# Fitting a minibinder to a NadR/Ttd14 AAA domain protein

Target, a NadR/Ttd14 AAA domain-containing protein from Cytophagales (possibly a single domain of it): MPLYIISGGPGAGKTTLLGALRAAGFAGADEVSRQLIQEQVALGSSRVPWRDLAGFAELALARMVADYEAAVQRGGVTFFDRGLPDIVAYLEVAGLPVPAACYAAVDAHPYQPLVFLAPPWAEIYVNDAERWQTFAEATALHGVLRRIYQRLGFAVLELPKTPVAARVAFVRAAAGL

Starting minibinder, 71 residues: QKKLRKKKKLFKQFKKFFKELVKKNNPDEFDEEFEKIDRVMQFFLGPEQLEWFRKSFRKNEKTKKKRKKKK

Predicted complex (target, then binder):
């Protein structure tokens, strides 16, 4: 199944890349977190990352599995803005146990073993010494994502720090598309 | 666009939570709670929002030091 993950921290250009891949004719699955948070806030639920990350992770797991299964049913190439391995990442980084069901879901929903990882860009963090500290932390998160994806059996490909058209060309070449 | 409006809504709700957290916490427990929230929110907040959050923490640390010195 030609199902690919694009991962990375916020602000690394994943949304723009996904939009460009859609414009090139590929299917896309949007990152689930913002919509899930909006839904929980509207319900008055405490299952948001800053109140109940474990409960939020259950919602994210269910939504990502549904998106995966829809992509399998649709057929063709689909790019996901984050995937099930990212749930493992934010639980581990938060120091929470990763439920066996989360690992089971990763095993039962195999993506292509190539993951495209969007690095942070220094240009976002210019003009302030405190912003350089934030960039260093974004770089550390990038390293954590790389290590977690590698541990889960992915070959990690760094997206180039280039305009989106060159990023699309990189992705297509690497995936043979 | 819709995605920018969704980022603003998420951040507004997080700011409200954080302001209430600052009011409720014992100063000695605040640093641990901040570090837990920071680790989580780095996945969900963009660079500008993270910078705001981390600067707000430093501001509250200065206030906490002033209160301890008065006691």
């Amino acid at each position: 199944m030609p199902l690919y993950i694009i991962s990375g921290g916020p602000g690394a250009g994943k949304t723009t890349l996904l939009g460009a891949l859609r414009a090139a004719g590929f299917a896309g699955a949007d990152e689930v977190s913002r919509q899930l948070i909006q839904e929980q806030v509207a319900l008055g639920s405490s299952r948001v990352p800053w109140r109940d990350l474990a409960g939020f992770a259950e919602l994210a797991l269910a939504r990502m599995v549904a998106d995966y299964e829809a992509a399998v049913q649709r057929g063709g190439v689909t790019f996901f803005d984050r995937g099930l391995p990212d749930i493992v990442a934010y639980l581990e980084v938060a120091g929470l146990p990763v439920p066996a069901a989360c690992y089971a879901a990763v095993d039962a929903h195999p993506y292509q073993p190539l993951v495209f990882l969007a690095p942070p860009w220094a240009e976002i963090y210019v003009n302030d010494a405190e912003r350089w500290q934030t960039f260093a932390e974004a770089t550390a998160l990038h390293g954590v994502l790389r290590r977690i994806y590698q541990r889960l059996g992915f070959a990690v490909l760094e997206l180039p720090k280039t305009p989106v058209a060159a990023r699309v060309a990189f992705v297509r070449a690497a995936a043979g598309l | 666009q819709k995605k920018l409006r969704k980022k603003k809504k998420l951040f507004k709700q997080f700011k409200k939570f954080f302001k209430e957290l600052v009011k409720k916490n014992n100063p000695d427990e605040f640093d641990e709670e901040f570090e837990k929230i920071d680790r989580v929110m780095q996945f969900f907040l963009g660079p500008e929002q993270l910078e705001w959050f981390r600067k707000s923490f430093r501001k509250n640390e200065k206030t906490k030091k002033k209160r301890k010195k008065k006691k």

The binder meets the site with three helices. Helix 1 lies along target Arg34, Val41 and Trp50. Helix 2 faces a largely hydrophobic patch that includes target Pro49, Phe56, Tyr90 and Leu141, while helix 3 reaches target Glu130 and Arg131.

All structures and effects on binding here come from computer prediction, not laboratory measurement. Each trial mutates the current lead, the best design up to that point.

## Helix 1 and the hydrophobic patch

Problem 1. Binder Phe14 rests against target Trp50. How does Phe14Tyr affect recognition of the target?

Solution. Predicted recognition suffers. Tyrosine still meets Trp50, but binder Lys7, Gln42 and Arg54 lose packing elsewhere. The local contacts do not explain why an added hydroxyl should do this.

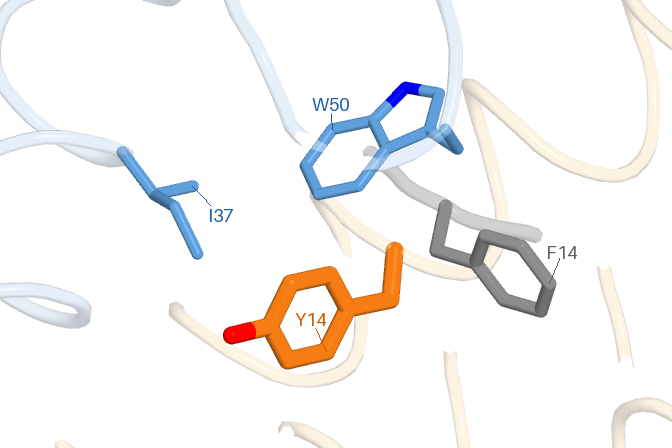
Phe14Tyr near target Ile37 and Trp50, with the old side chain gray, the new one orange and target residues blue. Only one of the repeated predictions is pictured each time, with dashes for its possible hydrogen bonds; some don't hold up in repeat predictions, and the text doesn't count them.

Problem 2. Binder Leu10 touches target Arg34 and Ile37, and binder Arg39 hydrogen-bonds to the backbone of target Val93. Binder Phe43 sits among target Ala89, Tyr90, Val93 and Leu141. True or false: combining Leu10Ser, Arg39Ile and Phe43Leu weakens binding.

Solution. True, predicted binding is weaker, and the binder cannot be placed reliably. Reduced hydrophobic surface at positions 10 and 43 is a plausible cause, but no mutation is isolated.

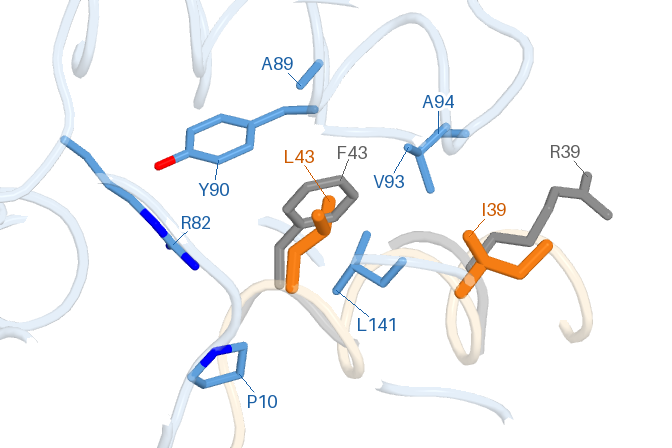
Phe43Leu and Arg39Ile near target Ala89, Tyr90, Val93 and Leu141.

Problem 3. Binder Lys7 lies against the like-charged target Arg34, and binder Val40 touches target Pro49 and Leu53. Binder Phe44 nestles among target Ser33, Pro49, Phe56 and Tyr90. With Lys7Gln, Val40Phe and Phe44Val, would the binder hold on more firmly?

Solution. No, it is predicted to hold far less firmly. No trustworthy arrangement of the complex emerges, and this trial alone cannot divide the blame.

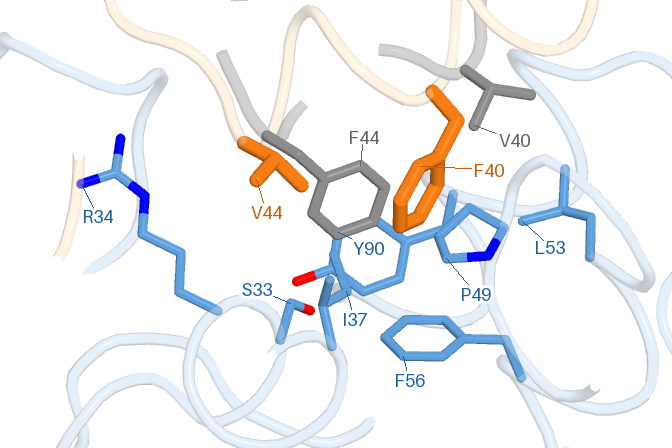
Phe44Val and Val40Phe near target Pro49, Leu53, Phe56 and Tyr90.

Problem 4. Could Phe44Val alone, removing the ring beside target Phe56 and Tyr90, give a tighter hold?

Solution. No, the computed hold is far looser, again without a dependable placement. This mutation is enough for a large loss, probably because valine is too short to fill the aromatic pocket and is also less suited to a helix.

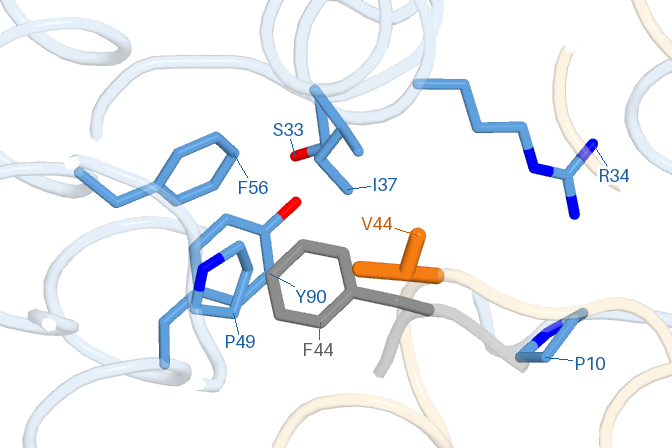
Phe44Val near target Ser33, Pro49, Phe56 and Tyr90.

## Around target Trp50 and Glu130

Problem 5. Binder Gln13 touches target Val41, while binder Lys16 has no steady partner. What do Gln13Asn and Lys16Glu do to recognition?

Solution. Predicted recognition improves, and this variant becomes the current lead. Asn13 keeps target Val41 and adds packing and a hydrogen bond with target Trp50, although binder Lys6 loses its backbone hydrogen bond to target Gln38. The shorter amide may fit better beside the tryptophan. Glu16 makes no steady contact but could help by easing repulsion in a lysine-rich helix, so neither mutation earns sole credit.

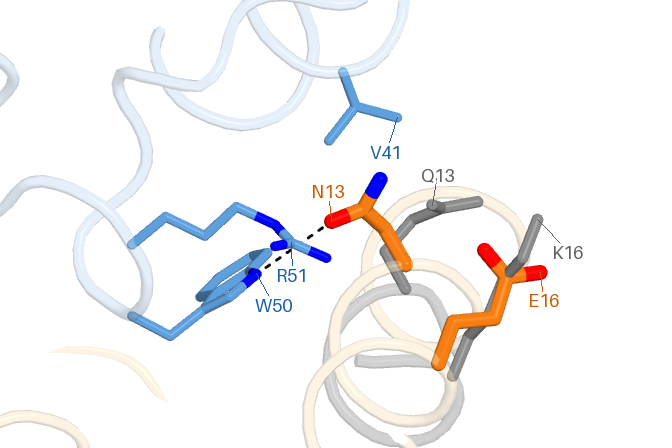
Gln13Asn and Lys16Glu with target Val41, Trp50 and Arg51.

Problem 6. Binder Asn13 now bonds to target Trp50, and binder Lys55 forms salt bridges with target Asp128 and Glu130. True or false: Asn13Phe with Lys55Tyr binds less tightly than the current lead.

Solution. True, modelled binding is less tight. Phe13 retains only target Val41, and Tyr55 has no stable contact. Giving up either the hydrogen bond or the charge pairs could explain the loss.

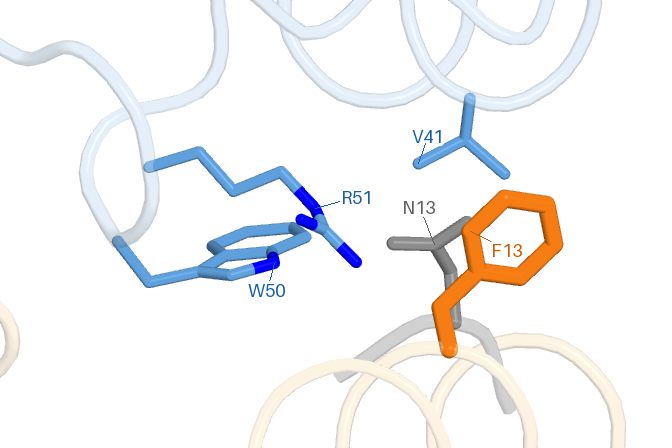
Asn13Phe near target Val41, Trp50 and Arg51.

Problem 7. If Lys55Asn alone replaced the lysine bridging target Asp128 and Glu130, would the binder hold on more firmly?

Solution. No, less firmly, according to the prediction. Asn55 hydrogen-bonds to target Glu130, but the salt bridges vanish, suggesting that a short neutral amide serves this acidic patch less well than a positive charge. Some distant interactions with target Trp50 also disappear.

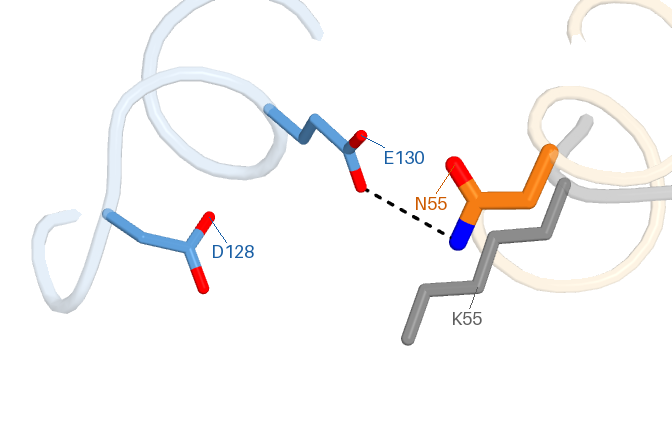
Lys55Asn near target Asp128 and Glu130.

Problem 8. Binder Lys55 has the same acidic partners, while binder Arg58 only grazes target Gln133. Could Lys55Gly with Arg58Gln tighten the hold?

Solution. No, the predicted hold is looser. Gln58 leans on target Trp132, which Gly55 scarcely reaches. Lost charge pairing is again a likely cause, and flexible glycine may also weaken helix 3.

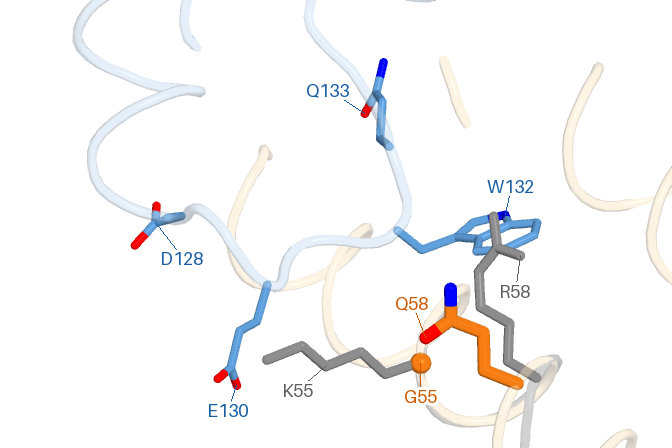
Arg58Gln and Lys55Gly near target Asp128, Glu130, Trp132 and Gln133.

## Helix 2 and the turn into helix 3

Problem 9. Binder Lys6 touches target Gln38. Binder Phe43 occupies the hydrophobic patch, with its backbone hydrogen-bonded to target Arg82. How does recognition respond to Lys6Arg and Phe43Tyr?

Solution. Recognition is predicted to suffer. Arg6 keeps the same partner. Tyr43 retains the backbone bond, hydrogen-bonds to target Asp86 and reaches target Leu145, but leaves target Val93. Burying a hydroxyl may cost more than its new bond repays, though Arg6 cannot be ruled out as the cause.

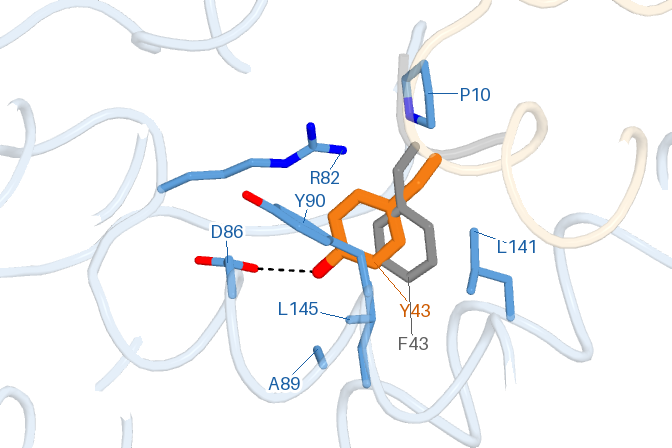
Phe43Tyr near target Arg82, Asp86, Tyr90 and Leu145.

Problem 10. Binder Ile37 has no lasting contact with the target. True or false: Ile37Leu binds less tightly than the current lead.

Solution. False; it is predicted to bind more tightly and is carried forward. Leu37 has no lasting contact either. Elsewhere, binder Leu10, Gln42 and Phe43 gain packing with target Gln38, Pro10 and Leu145, respectively, while binder Arg39 loses its hydrogen bond and binder Val40 leaves target Leu53. Leucine favors helices more than isoleucine does, so it may help indirectly by settling helix 2.

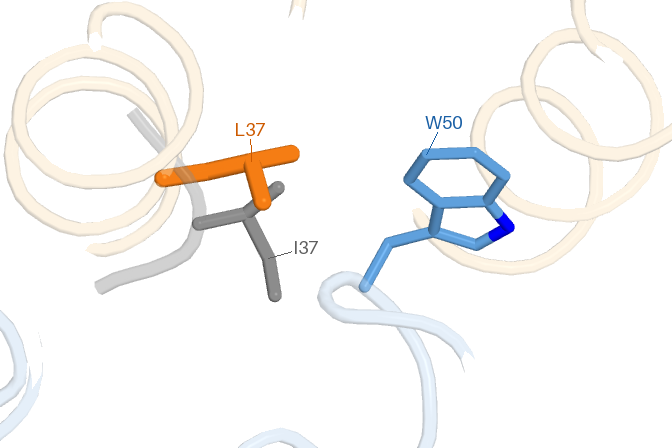
Binder mutation Ile37Leu with target Trp50.

Problem 11. Binder Gly46, in the loop, and Gln49, in helix 3, lack steady contacts, and binder Pro47 just brushes target Gly11. Would Gly46Thr, Pro47Leu and Gln49Glu together make the hold firmer?

Solution. Yes, the computed hold is firmer, and all three join the current lead. Leu47 lies against target Pro10, Gly11 and Tyr125. Glu49 forms a salt bridge with target Arg34, which also lightly touches Thr46 and gains a hydrogen bond to the backbone of binder Phe44. Both charge pairing and packing may contribute, but their shares are unknown.

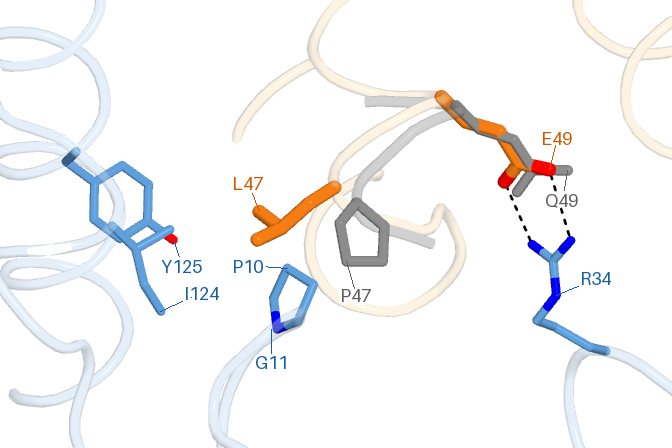
Pro47Leu and Gln49Glu near target Pro10, Gly11, Arg34 and Tyr125.

Problem 12. Binder Arg39, within helix 2, now only skims target Val93 and Glu137. Could Arg39Pro give a tighter hold?

Solution. No, the predicted hold is far looser, and the binder's placement becomes uncertain. With so little direct contact to lose, the likely problem is the backbone: proline lacks the amide hydrogen used in helical bonding and may distort the helix carrying binder Phe43 and Phe44.

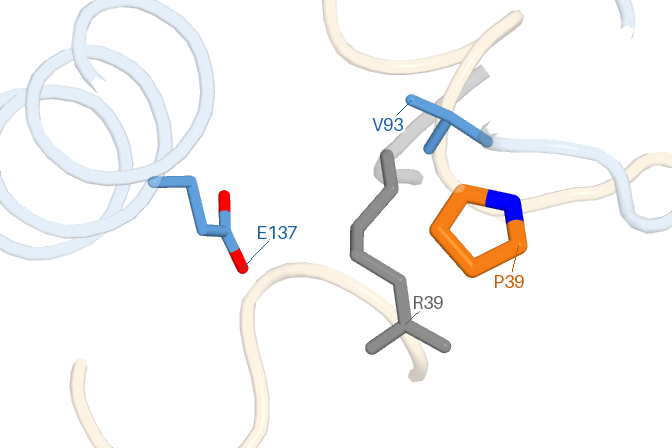
Arg39Pro near target Val93 and Glu137.

## From target Pro10 to Val93

Problem 13. Binder Leu47 spans target Pro10, Gly11 and Tyr125. What effect does Leu47Val have on recognition?

Solution. Predicted recognition looks essentially the same, and the current lead keeps leucine. Val47 touches only target Pro10. This suggests that reaching the other two residues matters little, and that those contacts are not the main source of the gain in trial 11.

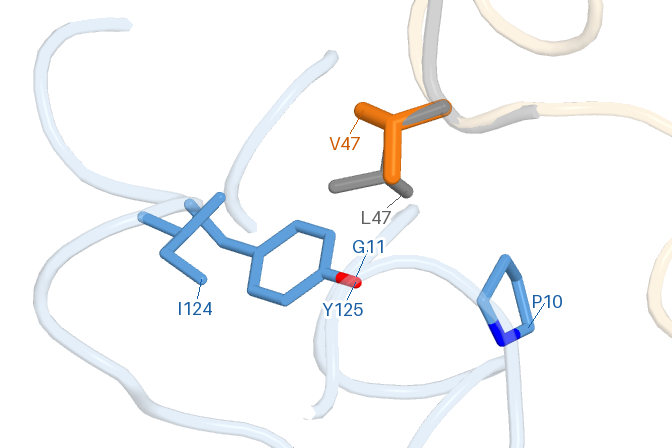
Leu47Val near target Pro10, Gly11 and Tyr125.

Problem 14. Binder Lys6 touches target Gln38, binder Gln42 meets target Pro10 and Leu141, and binder Glu51 pairs with target Arg131. True or false: combining Lys6Gln, Gln42Leu and Glu51Asp weakens binding.

Solution. False; modelled binding is roughly equal, and the mutations are not kept. Each position retains its partners. Leu42 adds target Glu137, while Asp51 preserves the salt bridge but approaches the like-charged target Asp128. The changes may each be neutral, or they may cancel.

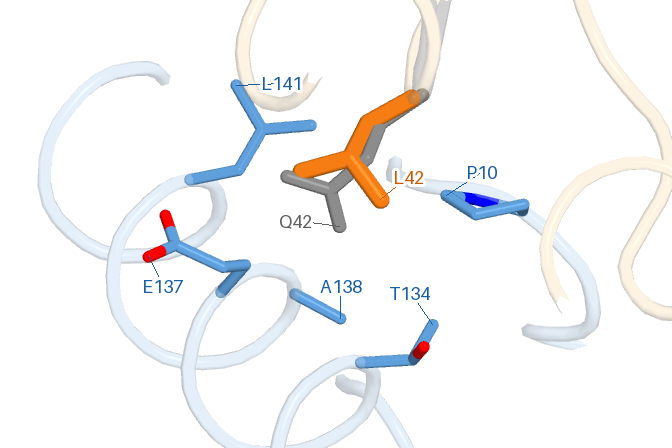
Gln42Leu near target Pro10, Glu137 and Leu141.

Problem 15. With Gln42Arg alone, replacing the glutamine against target Pro10 and Leu141, would the binder hold on more firmly?

Solution. No, it is expected to hold about as firmly, so glutamine stays. Arg42 keeps target Leu141 and trades target Pro10 for packing against target Glu137 and a hydrogen bond to its backbone. This position seems to accept quite different chemistries.

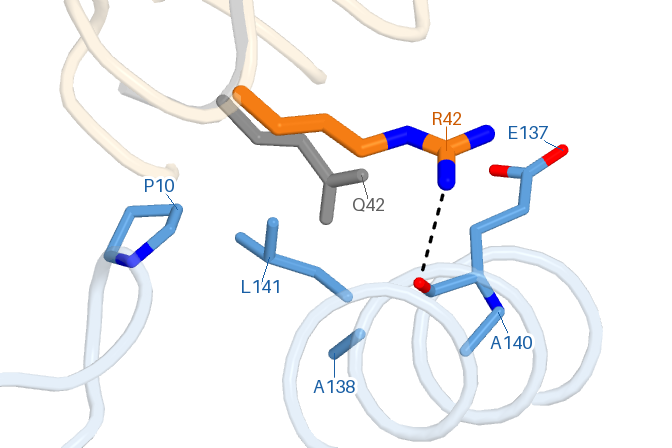
Gln42Arg near target Pro10, Glu137 and Leu141.

Problem 16. Binder Val40 now sits against target Val93 and Ala94. Could Val40Phe tighten the hold?

Solution. No, the predicted hold is far looser. Phe40 reaches target Pro49, Leu53, Phe56 and Tyr90, while binder Lys6 and Leu10 lose contacts. Those target residues also form the pocket for binder Phe44, so a second ring may crowd it and shift helix 1. Both pocket mutations from trial 3 thus also fare badly alone.

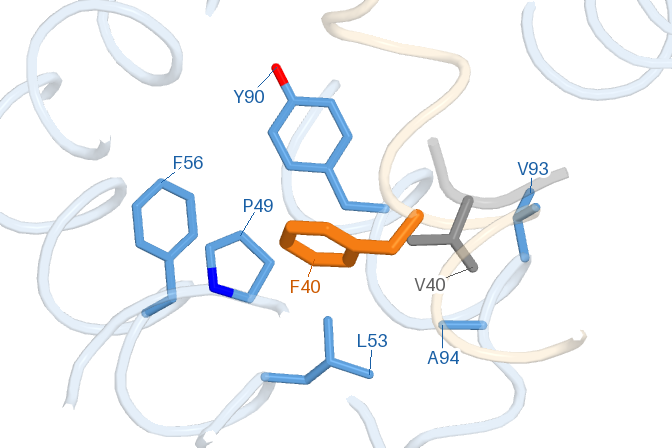
Val40Phe near target Pro49, Leu53, Phe56, Tyr90 and Val93.

## The whole interface

The best design comes from trial 11 and carries Gln13Asn, Lys16Glu, Ile37Leu, Gly46Thr, Pro47Leu and Gln49Glu. It is predicted to bind far better than the starting design, with a confidently modelled interface.

Final sequence: QKKLRKKKKLFKNFKEFFKELVKKNNPDEFDEEFEKLDRVMQFFLTLEELEWFRKSFRKNEKTKKKRKKKK

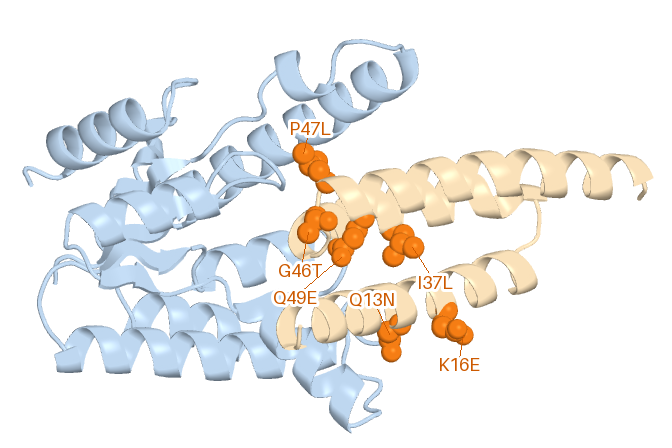
The final complex, with the target pale blue, the binder pale orange and side chains that differ from the start as orange spheres.

The predictions favor an aromatic core on an unbroken helix 2. Binder Phe44 fills the pocket around target Phe56 and Tyr90. Phenylalanine also appears preferable at binder position 43, although its replacements are tested only alongside other mutations. Nearby, compact valine suits position 40, and leucine at 37 seems to give indirect support.

Around this core, the favored design covers target Trp50 with binder Leu10, Phe14, Phe17, Met41 and a hydrogen-bonding Asn13, and sets binder Glu49 against target Arg34. The evidence for Asn13 and Glu49 comes from combined mutations. Lysine is preferred at binder position 55, near the acidic patch, though its salt bridges do not persist in the final model. Binder positions 42 and 47 tolerate the alternatives tried on the final design.

The predictions argue against shrinking binder Phe44 to valine, placing a bulky ring at 40, putting proline at 39, neutralising Lys55, or adding a hydroxyl to Phe14 and possibly Phe43.